# Side chains at a minibinder interface with a YbjN domain protein

## The starting design and its pose

The starting design is an 88-residue minibinder modelled against a YbjN domain-containing protein from Gleimia hominis. All effects on binding described here are computed by structure prediction, as are the structures themselves, and none is measured in a laboratory.

Target sequence: MSDLTVTFDRVKAAAQRLKWDFDVAEGEETLIAGFEDAFVTVPFQPEVLTCVTFDPNTAVPMDQFDAVAAWANQWNTTCLYGNAYAKVNEHAGNVALVTSAGVPIHEGATDAQLDSWLLTIVGACVHACAEFRAHRQAE

Starting binder sequence: MIERYLLRKARRAFEKNPDADIAEAPIKAAKGKKFYLAIYRDEESGRYYVIIISNEEQKEAAKRIFEEHGGKLKGAPPFFFVVPVKKR

The two are predicted to dock like this:
């Protein structure tokens, strides 16, 4: 086991070790799952492992774009890992808060590192979604 | 980013019910409650419309949205995806 190259198969194995049930978008090399109240995607690339997440129940009308963007900006100034941004869905005519986090992997990783990194990037994104949901409910 | 995944889910959901306009497909849950895709097939536009739902109430709301709007949604509806249906 001297080859520490991160492959999509190894990312799938990490999710399995974490006991996550998940769908695989093989053609996009992406894990897809519900996680608490959030829709989670984990796209794989050779250089970076990324989580991109949103809570579909907190989408807002287009006229609230600035409010979502302002919340995201404030969140980004205080969060330690990851980021949030307002994303327009033009077909639906609404706005979602999207959260993302990534870790560089081109230098390789052990299984323990992959497990920890995967949990960390998903956890950061899901936490940001939960905080936005709480903010929305308090208004 | 996940359009091919959504297209595959939609096609498989309608293979079991080829005459239906509305179907659903499960999304696996890593932790917490299970999500589903509520899928509407609009033959005139050649598109699938996909809403992520988590309960029967949301499923019925998605069905009303699909039936009333035909893929042109306004206001604050559930967040959704539009996936083109490729011709054979």
């Amino acid at each position: 086991m001297s080859d520490l190259t991160v492959t999509f198969d190894r990312v799938k194995a990490a999710a399995q070790r974490l006991k996550w049930d998940f769908d695989v978008a093989e053609g996009e090399e992406t894990l897809i799952a519900g996680f608490e109240d959030a829709f989670v995607t984990v796209p794989f690339q050779p250089e970076v492992l990324t989580c991109v997440t949103f809570d579909p129940n907190t989408a807002v009308p287009m006229d609230q774009f600035d409010a979502v963007a302002a919340w995201a900006n404030q969140w980004n100034t205080t969060c330690l890992y990851g980021n949030a941004y307002a994303k327009v869905n033009e077909h639906a005519g609404n706005v979602a808060l999207v959260t993302s986090a990534g870790v560089p992997i081109h230098e390789g990783a052990t299984d323990a590192q992959l497990d920890s990194w995967l949990l960390t990037i998903v956890g950061a994104c899901v936490h940001a979604c939960a905080e936005f949901r709480a903010h929305r409910q308090a208004e | 980013m996940i359009e091919r995944y959504l297209l595959r889910k939609a096609r498989r959901a309608f293979e079991k019910n080829p005459d239906a306009d509305i179907a659903e497909a499960p999304i696996k849950a890593a932790k917490g409650k299970k999500f589903y895709l509520a899928i509407y097939r609009d033959e005139e536009s050649g598109r699938y419309y996909v809403i992520i739902i988590s309960n029967e109430e949301q499923k019925e709301a998605a069905k009303r949205i699909f039936e009333e709007h035909g893929g042109k949604l306004k206001g604050a509806p559930p967040f959704f995806f539009v996936v083109p249906v490729k011709k054979r």

The binder's N-terminus and first helix lie against the target's D23, A25, E28 and I32. Its loop from K28 to K31 forms backbone hydrogen bonds with the target's D21, D23, G34 and E36. Farther along, binder F35 and I52 rest on target F39, while the binder's C-terminal segment reaches target F54, N89, H91 and N94.

Each mutant is compared with the template, meaning the best design so far.

## The central loop and the second helix

The first mutant carries K31E. Binder K31 lies against target F35 and pairs its backbone with that of E36. Predicted affinity decreases, and the starting design remains the template. The glutamate holds no stable contact, and neighbouring binder A30 loses target W20 and D21. A negative charge is probably unwelcome so near the target's acidic E36 and D37.

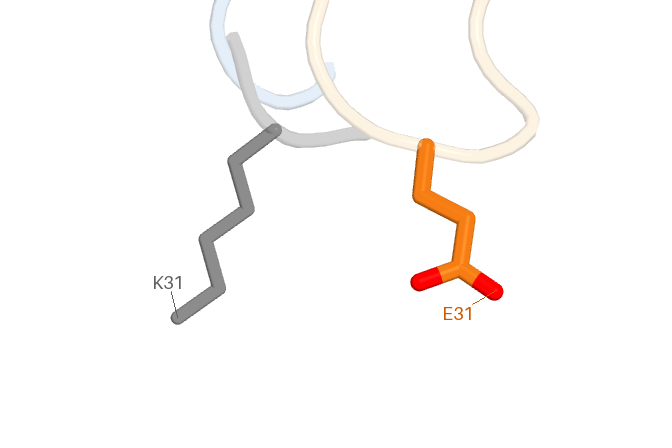
K31E with the old binder laid onto the new pose and no target residue near enough to draw; close-ups show old side chains in gray, new ones in orange and target residues in blue. The close-ups each come from a single predicted structure, whose polar contacts are dashed; the text counts only contacts that most of the models share.

A30I enlarges an alanine that touches target W20 and F35 and makes backbone hydrogen bonds with D21 and G34. Predicted affinity increases, and this mutant becomes the template. The isoleucine keeps both aromatic partners and the G34 bond, gives up the D21 bond and adds target A33. A medium-sized branched side chain seems to fill this hydrophobic patch better than a methyl group.

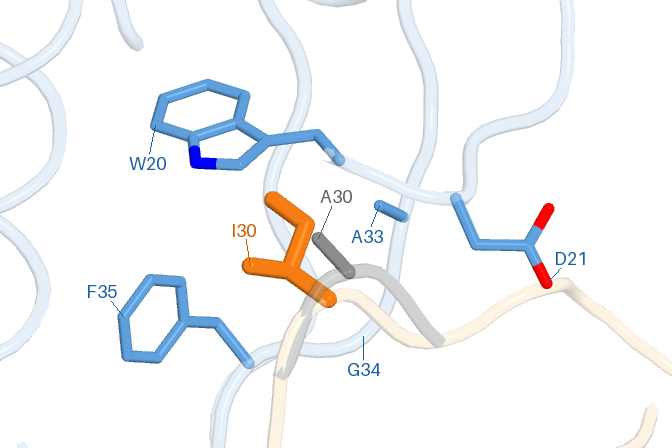
A30I with target W20, D21, A33, G34 and F35.

In the binder's second helix, Q58M replaces a glutamine that hydrogen-bonds to target N57. Predicted affinity is essentially unchanged, so the edit is not kept. Methionine only grazes target P56 and N57, but binder N55 now bonds to N57, which may compensate.

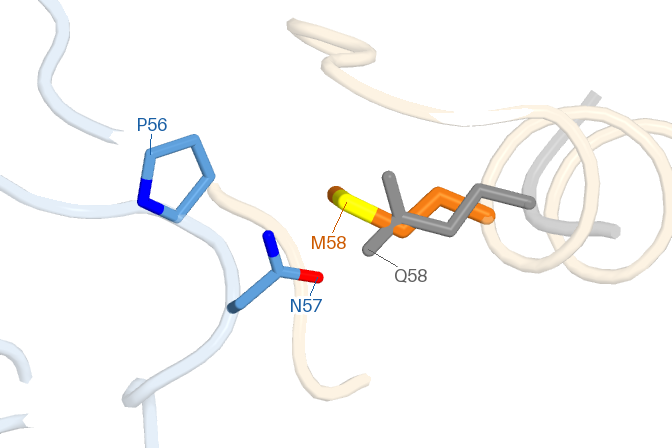
Q58M with target P56 and N57.

I30W puts a tryptophan where the isoleucine meets target W20, A33 and F35. Predicted affinity decreases sharply, and I30 stays. The tryptophan retains W20, F35 and the G34 backbone bond, reaches target L119 and bonds to the backbone of K19, but loses A33. The patch apparently has a size limit, and the added contacts may come at the price of a strained loop.

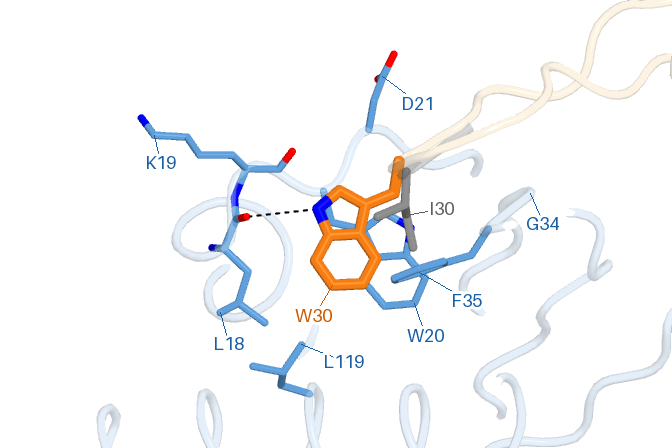
I30W with target L18, K19, W20, D21, G34, F35 and L119.

## The first helix and the C-terminal segment

The next mutant combines R4K, Y5W and P84V. Binder R4 contacts target G27 and E28, Y5 lies across D23, A25 and I32 with a hydrogen bond to D23, and P84 has no stable partner. Predicted affinity increases, and all three edits enter the template. K4 rests against target E28, W5 covers the same residues as the tyrosine without the D23 bond, and V84 makes no lasting contact in this model. Binder K9 also loses its salt bridge to D23. The broader ring may cover A25 and I32 better, although no edit can be credited separately.

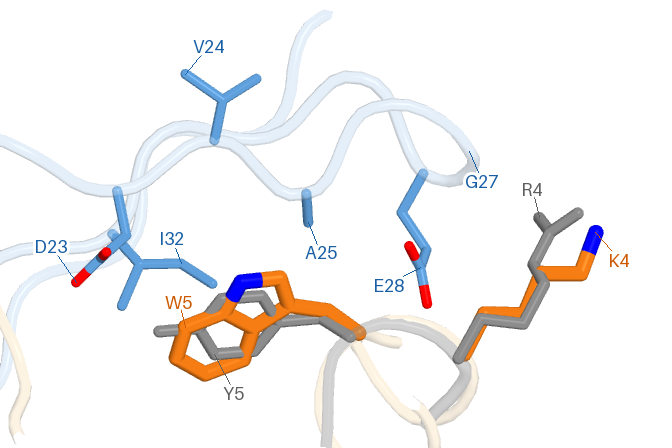
Y5W and R4K with target D23, V24, A25, G27, E28 and I32.

F79P removes a phenylalanine that, in the current template, only brushes target P56 and N94. Predicted affinity holds level, and the template is retained. The proline settles against target N57, and binder F35 gains contact with F39. The ring was probably contributing little.

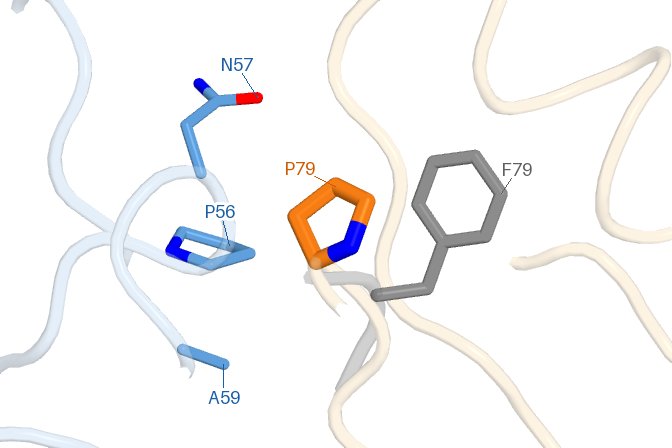
F79P with target P56, N57 and A59.

The same F79P edit is then joined by I53A and E67R, at binder positions that do not stably touch the target. Predicted affinity increases, and the three are carried forward together. A53 and R67 remain out of contact, and P79 skims target P56, N57 and A59. Binder A29 gains target G34 and binder F35 gains E36 and F39, while binder K33 loses its salt bridge to D37. Since F79P alone is neutral, the gain probably involves one or both of the other edits, perhaps through the binder's own packing or its charge. Their contacts do not explain it.

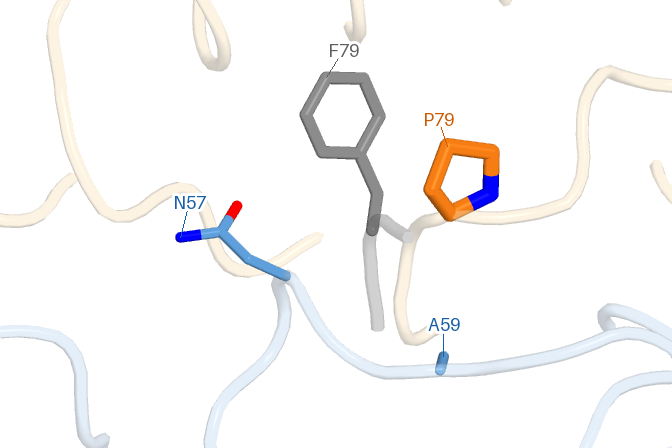
F79P with target N57 and A59, the old binder laid onto the new pose.

## Along the target's acidic edge

W5K, K28P and A29N are made together. Binder W5 covers target D23, A25 and I32, K28 lies along D21 to D23 with backbone bonds to D23 and G34, and A29 touches G34. Predicted affinity decreases steeply, and none of the edits is kept. K5 shifts toward target E28 and T30 and leaves I32, as does binder I2. P28 lacks the D23 bond, consistent with proline having no amide hydrogen, and N29 makes only glancing contact. Both the lost hydrophobic cover and the lost bond are plausible causes.

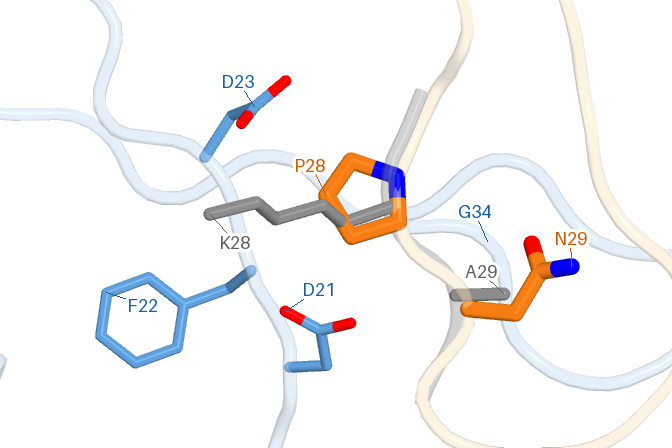
K28P and A29N with target D21, F22, D23 and G34.

E3D shortens a binder residue whose link to target E28 is a backbone hydrogen bond. There is no appreciable change in predicted affinity, and E3 stays. Aspartate makes the same bond, so side-chain length appears to matter little here.

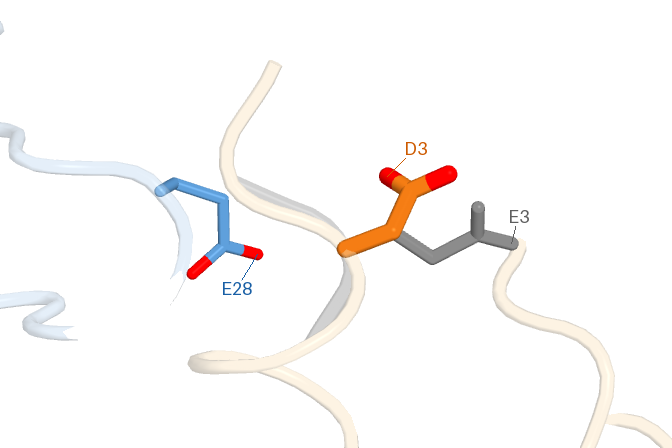
E3D with target E28.

K28R exchanges the lysine beside target D21, F22 and D23 for another basic residue. Predicted affinity is about the same, and the template keeps lysine. Arginine preserves the backbone bonds and adds salt bridges to D21 and D23. Such exposed ion pairs may do little more than repay the cost of displacing water.

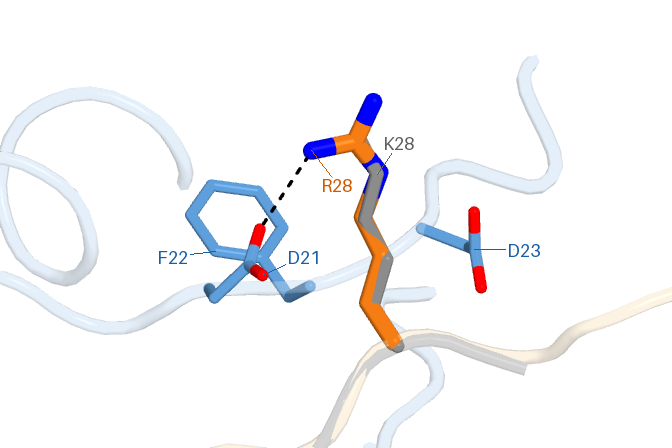
K28R with target D21, F22 and D23.

K33P alters a binder loop residue that by now has no stable target partner. Predicted affinity increases, making this mutant the template. The proline makes no stable contact either, and binder Q58 merely trades its hydrogen bond to target N57 for packing. The contacts offer no explanation, though proline may stiffen the loop in a shape suited to the target.

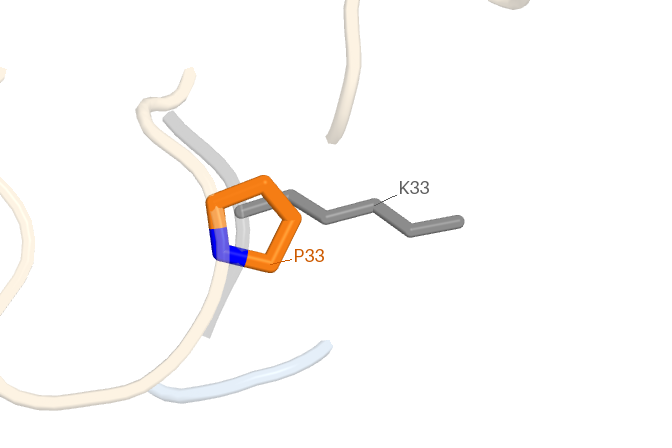
K33P, with no target residue near enough to draw.

Another mutant joins E3A, K28E and A29P. Binder E3 bonds through its backbone to target E28, K28 runs along D21 to D23, and A29 sits on G34. A large decrease in predicted affinity follows, and the template stands. The model finds no reliable placement for this binder, so new contacts cannot be assigned. Glutamate could be repelled by target D21 and D23, and proline could distort the loop, but the effects are not separable.

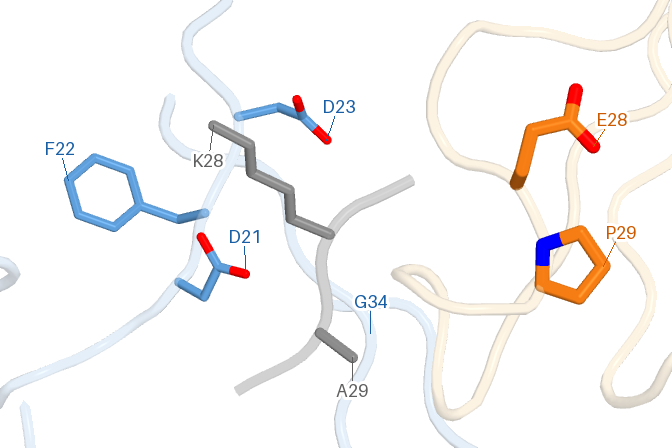
K28E and A29P with target D21, F22, D23 and G34, the mutant laid onto the template's pose.

## The N-terminus and the interface loops

I2F, E3Y and R8K all fall near the binder's N-terminus. I2 rests on target T30, I32 and F39, E3 has its backbone bond to E28, and R8 has no stable partner. Predicted affinity is comparable to that of the template, which is retained. F2 keeps I32 and F39 and exchanges T30 for E28 and T41, Y3 keeps the backbone bond, and K8 stays out of contact. Position 2 seems to accommodate either hydrophobic side chain.

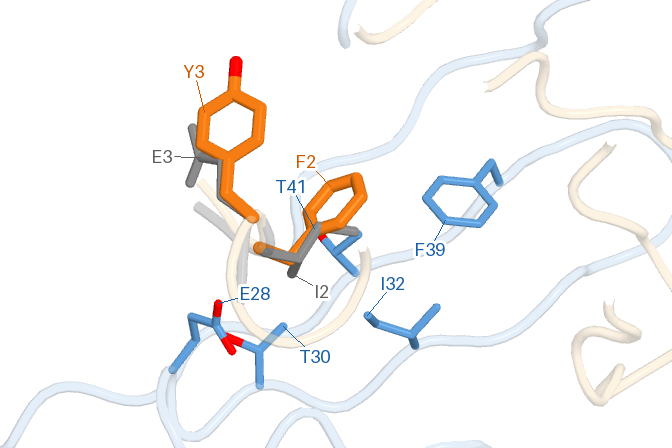
I2F and E3Y with target E28, T30, I32, F39 and T41.

The following mutant carries I2Q, K31Y and G71L. Binder I2 occupies the patch just described, K31 contacts target F35 and now forms a salt bridge as well as a backbone bond with E36, and G71 makes no stable contact. Predicted affinity decreases greatly, and the edits are discarded. The binder's position on the target becomes uncertain. A polar group on a hydrophobic patch, the loss of a positive charge, or leucine in place of a flexible loop glycine could each be responsible.

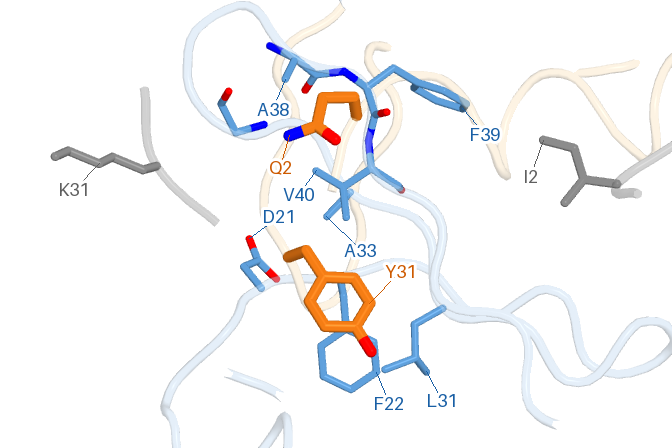
K31Y and I2Q with target D21, F22, L31, A33, F35, A38, F39 and V40, the mutant laid onto the template's pose.

K4Y replaces a lysine that lies against target E28 and bonds to it through the backbone. Predicted affinity shows no clear change, and K4 remains. Tyrosine reproduces both interactions, suggesting that they do not depend on a positive charge.

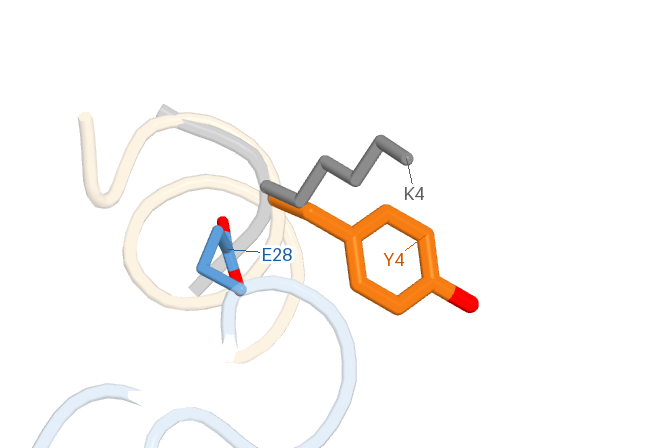
K4Y with target E28.

K28V is combined with S54F and Q58M. Binder K28 lines target D21 to D23, S54 hydrogen-bonds to target N57, and Q58 rests against that same asparagine. Predicted affinity decreases by a wide margin, and the template is unchanged. No dependable bound arrangement emerges. Q58M was neutral on an earlier template, so suspicion falls more on losing the basic residue at 28 or putting a bulky ring in place of the serine.

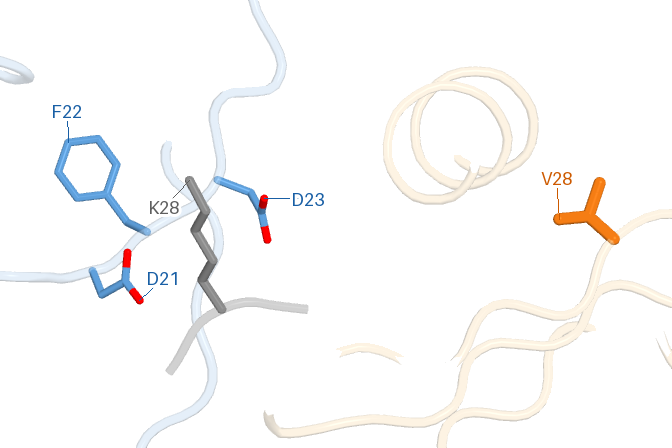
K28V with target D21, F22 and D23, the mutant laid onto the template's pose.

## The resulting interface

The best design is the template established by K33P, which also carries R4K, Y5W, A30I, I53A, E67R, F79P and P84V. Its interface is modelled with confidence, and its predicted affinity is far above that of the start.

Final binder sequence: MIEKWLLRKARRAFEKNPDADIAEAPIKAIKGPKFYLAIYRDEESGRYYVIIASNEEQKEAAKRIFREHGGKLKGAPPPFFVVVVKKR

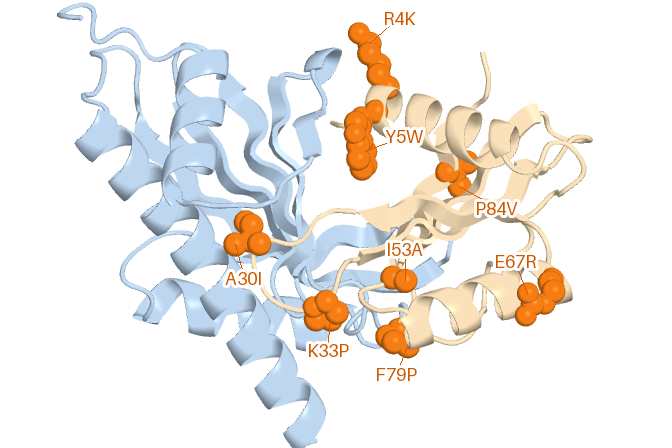
The final complex, with the target in pale blue, the binder in pale orange and side chains that differ from the start as orange spheres.

The predictions favor a binder whose loop from 28 to 31 bonds through its backbone to target D23, G34 and E36. Position 30 suits a medium hydrophobic side chain against target W20, A33 and F35, with isoleucine preferred to alanine and strongly preferred to tryptophan. Lysine or arginine at 28 and lysine at 31 complement the acidic surroundings, and proline at 33 helps without a stable contact of its own.

On the flanks, the favored designs have a hydrophobic residue at 2 and an aromatic one at 5, covering target I32 and its neighbours. Binder F35, on target F39, and F81, on target F54, P56 and A96, supply further packing in the final model, although neither is varied. Positions 3 and 4 rely largely on backbone bonds and tolerate varied side chains.

The predictions argue most directly against glutamate at 31 and excess bulk at 30. On the weaker evidence of combined edits, they also disfavor non-basic residues at 28, replacing A29, polar residues at 2 or 5, tyrosine at 31, and large side chains at 54 or 71.